The starting design was an 80-residue helical minibinder that lay with its first two helices across a bacterial Cro/CI family transcriptional regulator. Every judgment of binding here, like every structure, came from computation and not from measurement.

Target: MPIIVKLDVMLSMRKMKSKDLAAAVGITEQNLSLLKSGKVKGVRFDTLEAICRELGCQPGDLLGYQPK

Starting design: SSELEQNIDLIAAIAVEVRDNRGRPGARPMAEQFAKVLADPGLAREIRRLGRESSDPEVRAAAARYLDARRAILRWYRSQ

Predicted complex (target, then binder):
């Protein structure tokens, strides 16, 4: 099973809008959209930590790795 | 898989950021949790496969960035 970045799934499960997460984390909606699509040049660790905190999840939940 | 290819840039970006934050004073427990996921041998095997087989040079470059970051993360932990 491949890695799945589960940001969209986590937002849906928490009934949280993308714009509300972006505001809470302190990034633009455009930057969050790039994160959701996986098309980013870089990401700060503070941003990753804030996302996990706001979604109430662990890094493993966000990256969603499922071994075969 | 297509999900891994779609997210390889993000996975590589996270790996590079974790590499750059390892060993800093006050290292965060969550950084170690990301490092454990990123160091997984199964993930590394799949990304090596993408680096060998993908026809997309951007996917191959992202795979290389992830693998380089992973090696640095593992080297640091072994030196503890």
């Amino acid at each position: 099973m491949p890695i799945i970045v589960k940001l969209d799934v986590m937002l849906s499960m928490r009934k949280m809008k993308s714009k509300d997460l972006a505001a809470a984390v302190g990034i633009t909606e455009q930057n969050l959209s790039l994160l959701k699509s996986g098309k980013v040049k870089g990401v700060r660790f503070d941003t990753l930590e804030a996302i996990c905190r706001e979604l109430g999840c662990q890094p493993g939940d966000l990256l969603g790795y499922q071994p075969k | 898989s297509s999900e891994l290819e779609q997210n390889i840039d993000l996975i590589a970006a996270i790996a590079v950021e974790v590499r750059d934050n390892r060993g800093r004073p006050g290292a965060r427990p969550m950084a170690e949790q990301f490092a454990k996921v990123l160091a997984d041998p199964g993930l590394a095997r799949e990304i090596r496969r993408l680096g060998r087989e993908s026809s997309d040079p951007e996917v191959r470059a992202a795979a290389a960035r992830y693998l380089d970051a992973r090696r640095a993360i593992l080297r640091w932990y072994r030196s503890q």

On the binder's first helix, Leu10, Ile11 and Ile14 covered a hydrophobic patch that included target Ile3, Val5, Leu48 and Leu63, while binder Glu17 hydrogen-bonded to the backbone of target Phe45. The second helix set Met30, Phe34 and Val37 along target Phe45, Pro59 and Leu63. Just beyond it, binder Asp40 and Leu43 met target Tyr65.

Each step introduced mutations into the reference, the best design up to that point, and was judged against it.

## Step 1: Positions 11 and 14

With I11H+I14M, predicted affinity decreased sharply. Binder Ile11 had rested on target Ile3, and Ile14 on target Leu48 and Leu63. The variant could not be placed reliably and was dropped. A polar histidine and a longer, flexible methionine may have fitted this nonpolar surface poorly, though their effects were not separated.

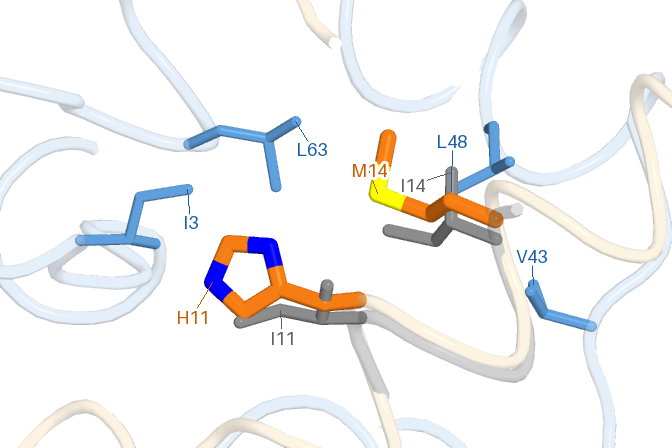
I11H+I14M laid onto the reference pose, with old side chains gray, new ones orange, and target Ile3, Val43, Leu48 and Leu63 blue. Dashes in these pictures mark polar contacts in a single prediction; the text counts only contacts that most of the models share.

## Step 2: Positions 9, 33 and 46

D9G+Q33W+E46D was predicted to bind far more weakly, and the reference stood. Binder Asp9 had only grazed the target's Gly38–Val40 loop, Gln33 had lain against target Pro59, and Glu46 had no regular partner. No dependable complex emerged. Glycine could have loosened the first helix, or tryptophan could have crowded the proline.

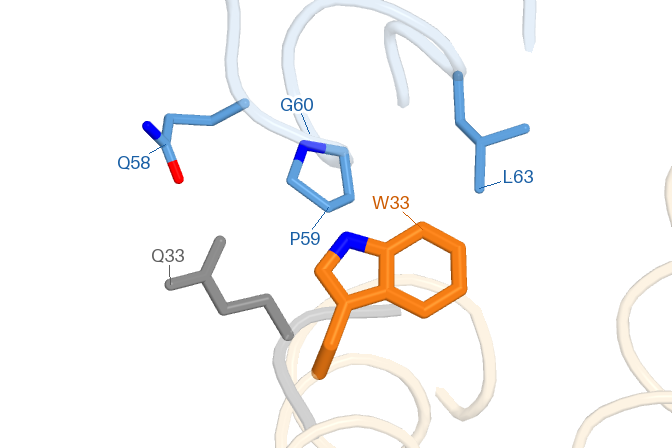
Q33W overlaid on the reference pose beside target Gln58, Pro59, Gly60 and Leu63.

## Step 3: Positions 9, 17, 33 and 34

D9P+E17I+Q33L+F34L brought a large decrease in predicted affinity and left the binding mode uncertain. Several causes were plausible. Proline tends to break a helix, isoleucine could not reproduce the side-chain hydrogen bond of Glu17, and leucine offered less surface than Phe34 had presented to target Leu48, Pro59 and Leu63. Nothing was kept.

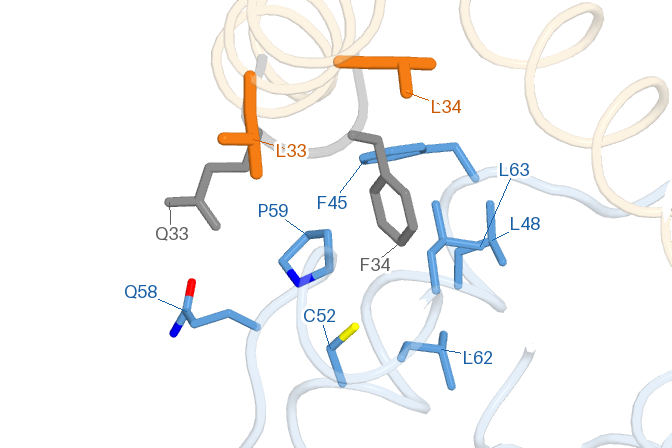
Q33L+F34L superimposed on the reference pose near target Phe45, Leu48, Pro59 and Leu63.

## Step 4: Positions 10, 13, 33 and 43

Predicted affinity fell steeply for L10Y+A13S+Q33R+L43Q, which was discarded. Binder Leu10 had nestled among target Val5, Gly38 and Val40, and Leu43 against target Ile3 and Tyr65, while Ala13 and Gln33 had touched target Gly42 and Pro59, respectively. Greater polarity at the leucine sites may have been costly, but no trustworthy pose was available to confirm it.

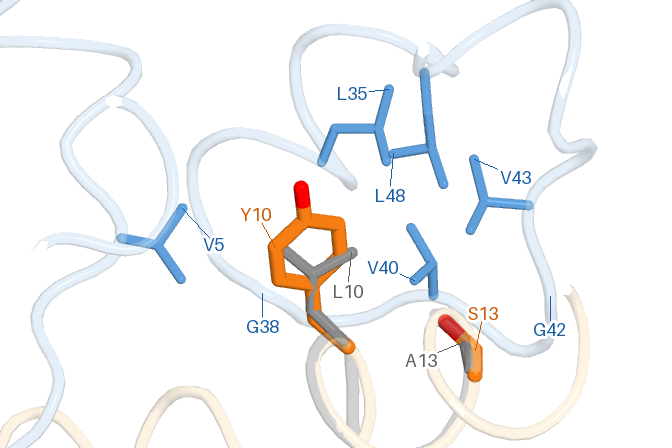
L10Y+A13S laid onto the reference pose, with target Val5, Gly38, Val40 and Gly42.

## Step 5: Positions 3, 13 and 14

The E3D+A13M+I14V variant was predicted to bind much more weakly and was set aside. It shortened the side chain beside target Ile4, lengthened the one over target Gly42, and trimmed the one facing target Leu48 and Leu63. Its placement was unresolved, and the earlier contacts did not explain so large a loss.

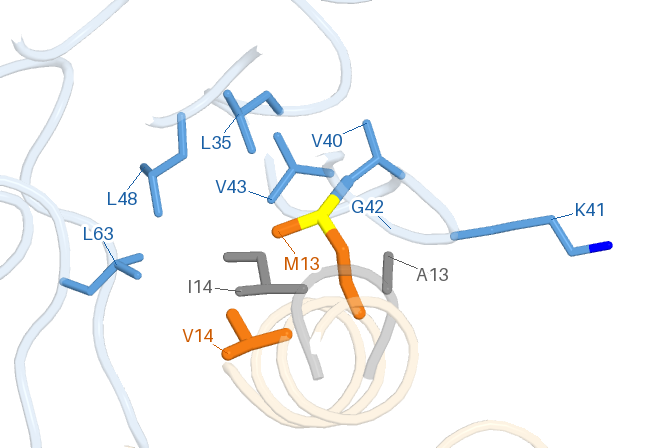
A13M+I14V with target Val40, Lys41, Gly42, Leu48 and Leu63.

## Step 6: Positions 30 and 40

M30L+D40Q increased predicted affinity and became the reference. Binder Leu30 kept methionine's contacts with target Phe45, Glu49 and Pro59 but no longer reached Cys52. In the binder's loop, Gln40 stayed against target Tyr65, and nearby Leu38 replaced Phe34 as a partner of target Leu63. The less flexible leucine may have been easier to hold in place, or a neutral amide may have suited the tyrosine better than a charge. Neither mutation was tested alone.

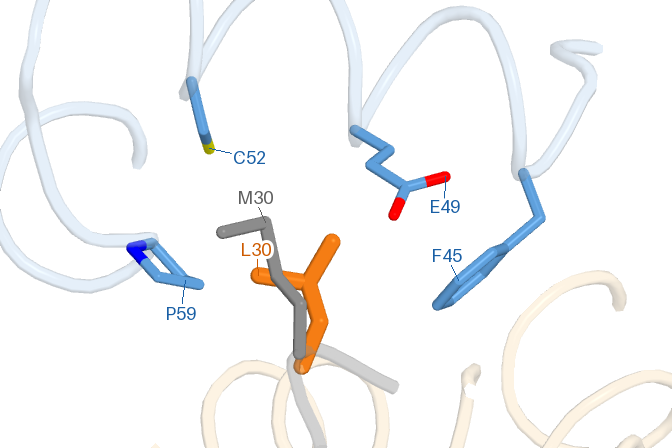
M30L among target Phe45, Glu49, Cys52 and Pro59.

## Step 7: Positions 7, 26 and 37

N7Y+G26E+V37I was predicted to bind more tightly, and all three mutations were carried forward. Whereas Asn7 had met only target Val5, Tyr7 also spread over target Ser37 and Gly38. Binder Ile37 retained target Leu63 and extended to Pro59. Position 26 remained outside the interface, although replacing glycine may have steadied the second helix. The gain could have come from wider coverage, a firmer helix or both.

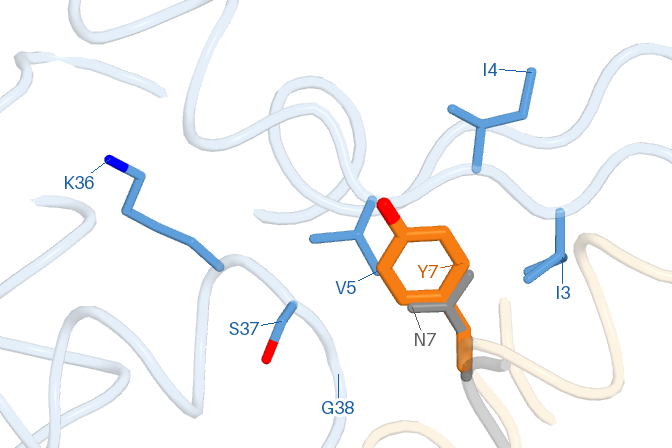
N7Y beside target Val5, Lys36, Ser37 and Gly38.

## Step 8: Positions 9, 21 and 33

After D9E+N21R+Q33M, predicted affinity decreased greatly, so the reference was retained. Binder Glu9 still only skimmed the target loop. Arg21 kept the contact with target Phe45 and formed a salt bridge to target Asp46, but also approached the positive target Arg44. Met33 lay against target Gln58 and Pro59 without the hydrogen bond that glutamine had made to Gln58. Repulsion and lost polar pairing may have outweighed the gains, which included binder Glu3 reaching target Met1.

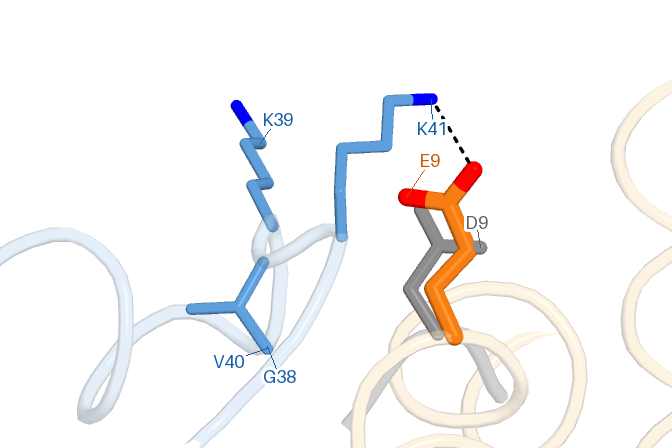
D9E next to target Gly38, Lys39, Val40 and Lys41.

## Step 9: Positions 17 and 30

Much weaker binding was predicted for E17K+L30V, and it was not pursued. Binder Glu17 had run along target Val43, Arg44 and Phe45, hydrogen-bonding to the Phe45 backbone. Lysine could not accept such a bond and would have brought positive charge toward the arginine, while valine shortened the side chain facing target Phe45, Glu49 and Pro59. The charge reversal seemed the likelier cause, though no reliable complex showed it.

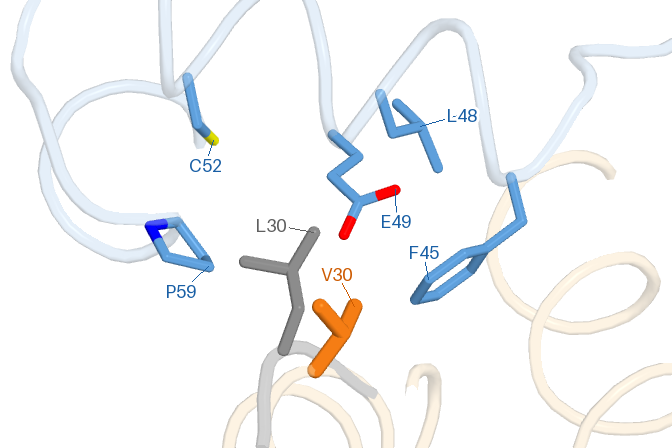
L30V overlaid on the reference pose near target Phe45, Glu49 and Pro59.

## Step 10: Positions 11, 17, 27 and 34

I11V+E17A+A27E+F34I lowered predicted affinity severely and was rejected. Alanine removed the hydrogen-bonding group of Glu17, Val11 and Ile34 offered less bulk toward target Ile3, Leu48 and Pro59, and Glu27 put a charge where alanine had touched target Phe45. With no settled pose, these possible costs could not be ranked.

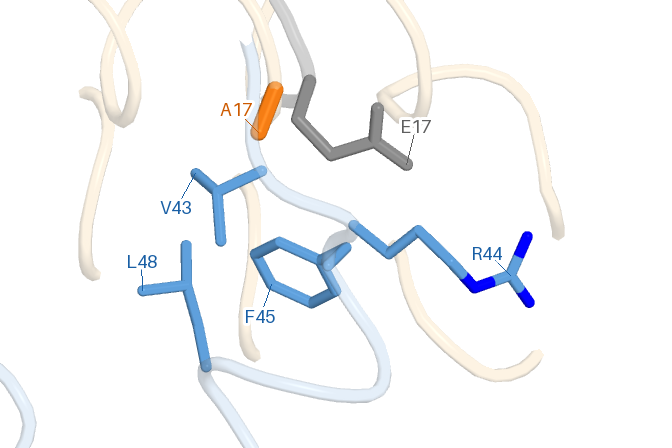
E17A with target Val43, Arg44, Phe45 and Leu48.

## Step 11: Positions 3, 22, 27 and 77

Predicted affinity increased with E3P+R22I+A27S+Y77R, which became the new reference. Binder Pro3 brushed target Ile3, where Glu3 had lacked a lasting contact, and Ser27 sat against target Phe45 as alanine had. Positions 22 and 77 had no steady partner before or after, and binder Glu17 lost its packing against Phe45 while keeping the hydrogen bond. These small changes did not explain the gain.

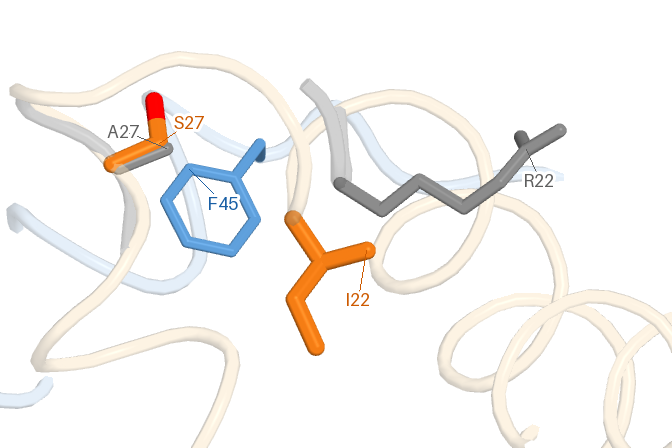
R22I+A27S shown with target Phe45.

## Step 12: Positions 13, 30 and 43

A13L+L30W+L43F was predicted to bind far more weakly and went no further. Each mutation enlarged a side chain already touching the target: Ala13 at target Gly42, Leu30 at target Phe45, Glu49 and Pro59, and Leu43 at target Ile3 and Tyr65. Crowding by the new aromatic rings was a reasonable inference, although the variant's position remained undefined.

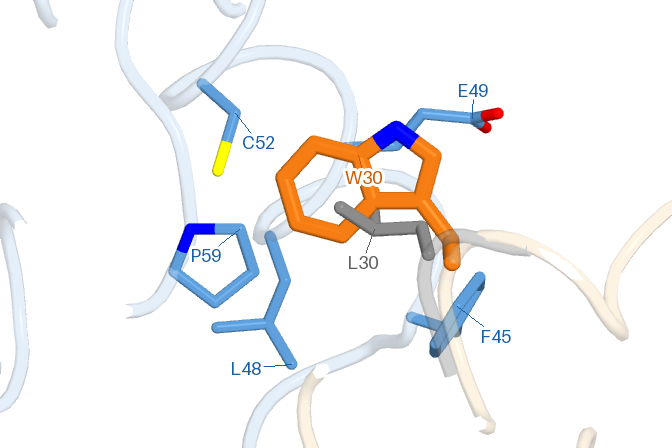
L30W superimposed on the reference pose among target Phe45, Glu49, Cys52 and Pro59.

## Step 13: Positions 9, 27 and 40

A steep decrease in predicted affinity followed D9M+S27G+Q40V, leaving the reference unchanged. In that reference, binder Asp9 formed a salt bridge with target Lys41, which methionine could not maintain. Glycine may also have weakened the second helix beside target Phe45, and valine altered the loop residue facing target Tyr65. No credible arrangement was obtained to distinguish these effects.

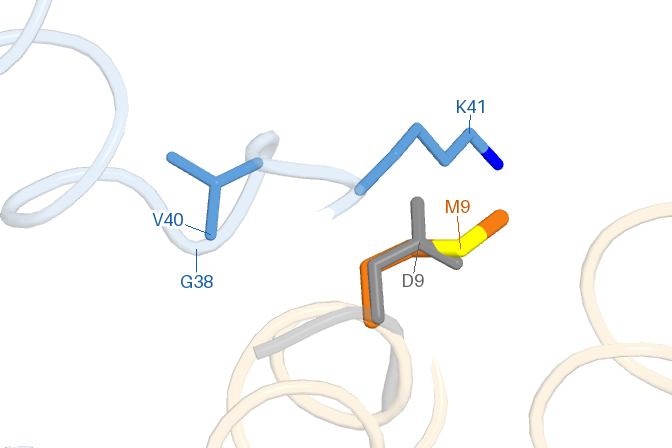
D9M laid onto the reference pose beside target Gly38, Val40 and Lys41.

## Step 14: Positions 3 and 14

P3E+I14V left predicted affinity about the same and was not adopted. Binder Val14 held target Leu48 but fell short of Leu63, and Glu3 lightly touched target Pro2 instead of Ile3. Binder Gln6 gained a hydrogen bond to the backbone of target Ser37, while binder Glu46 lost its bond to target Tyr65. The tolerance of valine here suggested that I14V alone did not account for step 5.

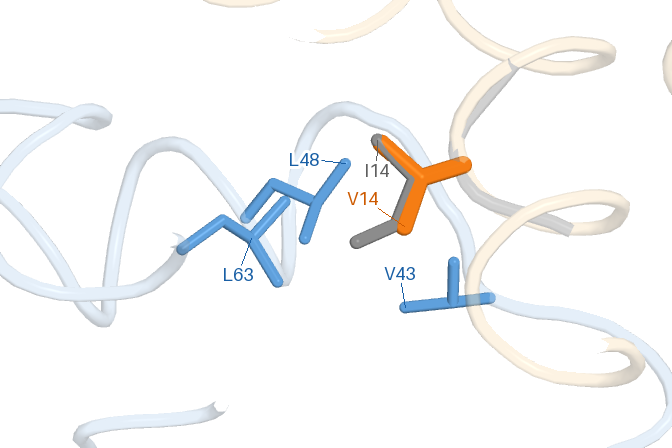
I14V facing target Val43, Leu48 and Leu63.

## Step 15: Positions 27, 31 and 46

For S27F+A31L+E46L, predicted affinity decreased, and the reference held. Binder Phe27 spread across target Phe45, Asp46 and Glu49, Leu31 stayed on Phe45, and binder Glu17, Val18 and Phe34 closed on the same ring as Asn21 left it. However, binder Ile14 and Phe34 withdrew from target Leu63, and Leu46 kept target Pro2 but lost the hydrogen bond to Tyr65. Extra packing around Phe45 apparently failed to repay the losses elsewhere.

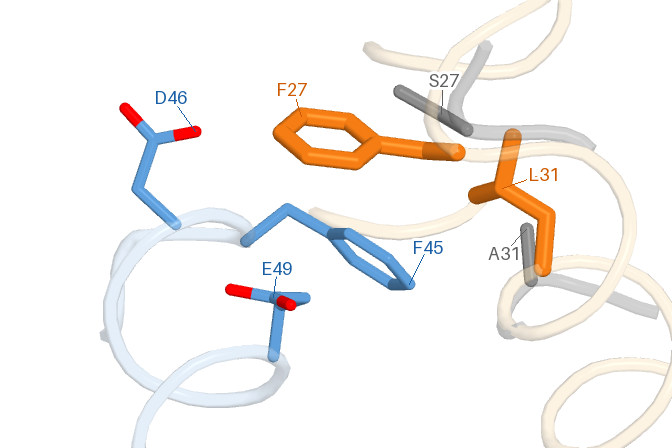
S27F+A31L with target Phe45, Asp46 and Glu49.

## Step 16: Positions 30 and 58

L30R+E58P was predicted to bind much more weakly and was dropped. Binder Arg30 formed salt bridges with target Asp46 and Glu49 but gave up Pro59, and proline in the fourth helix removed the salt bridge from binder Glu58 to target Lys41. The binder shifted. Its Gln6, Asp9 and Glu17 found new contacts, but Tyr7 parted from target Val5, Ser37 and Gly38. The new charge pairs seemed a poor exchange for the original seating.

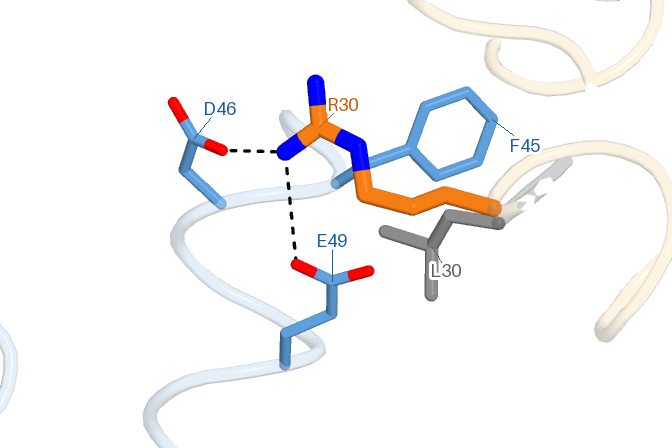
L30R near target Phe45, Asp46 and Glu49, with the old binder laid onto the new pose.

## Step 17: Positions 13, 30 and 33

Predicted affinity was essentially unchanged by A13M+L30V+Q33L, and the reference stayed. Binder Met13 reached beyond target Gly42 to Val40 and Lys41, while binder Leu10 lost target Val5 and Val40. Val30 no longer touched target Pro59, though Leu33 did. Binder Gln6 and Tyr7 gained hydrogen bonds to the backbone of target Ser37 and Lys36, respectively. Gains and losses appeared to balance, and the tolerance of Val30 pointed again to E17K in step 9.

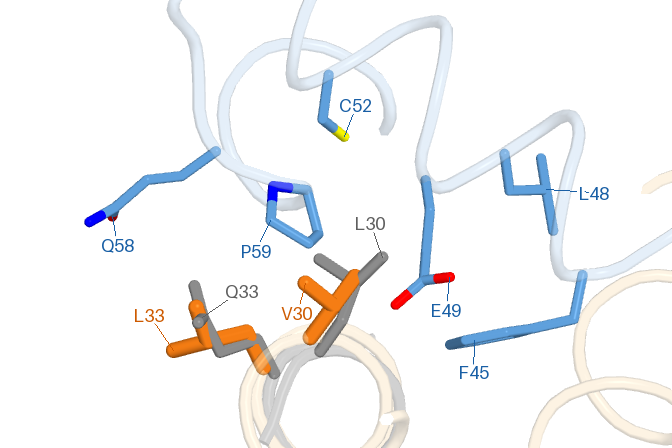
L30V+Q33L with target Phe45, Glu49, Gln58 and Pro59.

## The resulting design

The best design was the reference established in step 11. It carried E3P+N7Y+R22I+G26E+A27S+M30L+V37I+D40Q+Y77R and was predicted to bind far more tightly than the starting design, through a confidently modelled interface.

Final design: SSPLEQYIDLIAAIAVEVRDNIGRPESRPLAEQFAKILAQPGLAREIRRLGRESSDPEVRAAAARYLDARRAILRWRRSQ

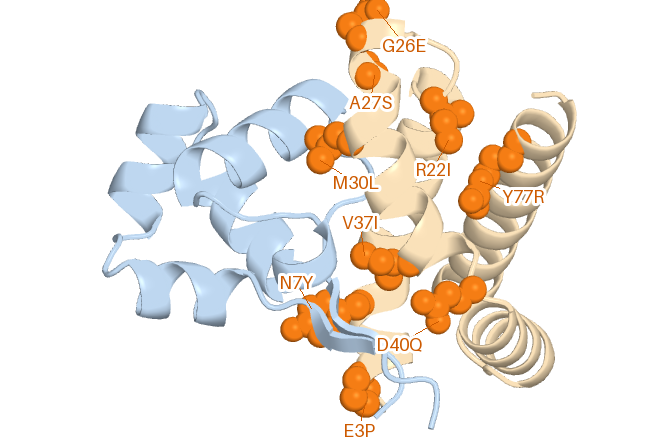
The whole final complex, with the target pale blue, the binder pale orange, and side chains differing from the start as orange spheres.

The predictions favored a closely fitted hydrophobic core. Binder Leu10, Ile11, Ile14, Phe34 and Leu43 covered the surface around target Ile3, Val5, Leu48 and Leu63. Leucine at position 30 spanned target Phe45 and Pro59, and Tyr7 and Ile37, introduced together, widened the footprint. Small residues at binder positions 27 and 31 suited target Phe45, and neutral Gln40 lay against target Tyr65.

Around this core, the favored design placed polar groups at specific partners: Glu17 at the backbone of target Phe45, the acidic Asp9 and Glu58 at target Lys41, and Glu46 and the backbone of the third helix at target Tyr65. Met13, Val14, Val30 and Leu33 were tolerated in some combinations, without predicted gain.

Because mutations always came in groups, the cautions applied to combinations. The predictions disfavored those that made the core more polar, removed the acid at position 17, put arginine near target Arg44, placed tryptophan or arginine at position 30, or introduced glycine or proline in the middle of the first helix. They also gave no net reward for new salt bridges or added bulk that came at the expense of existing contacts.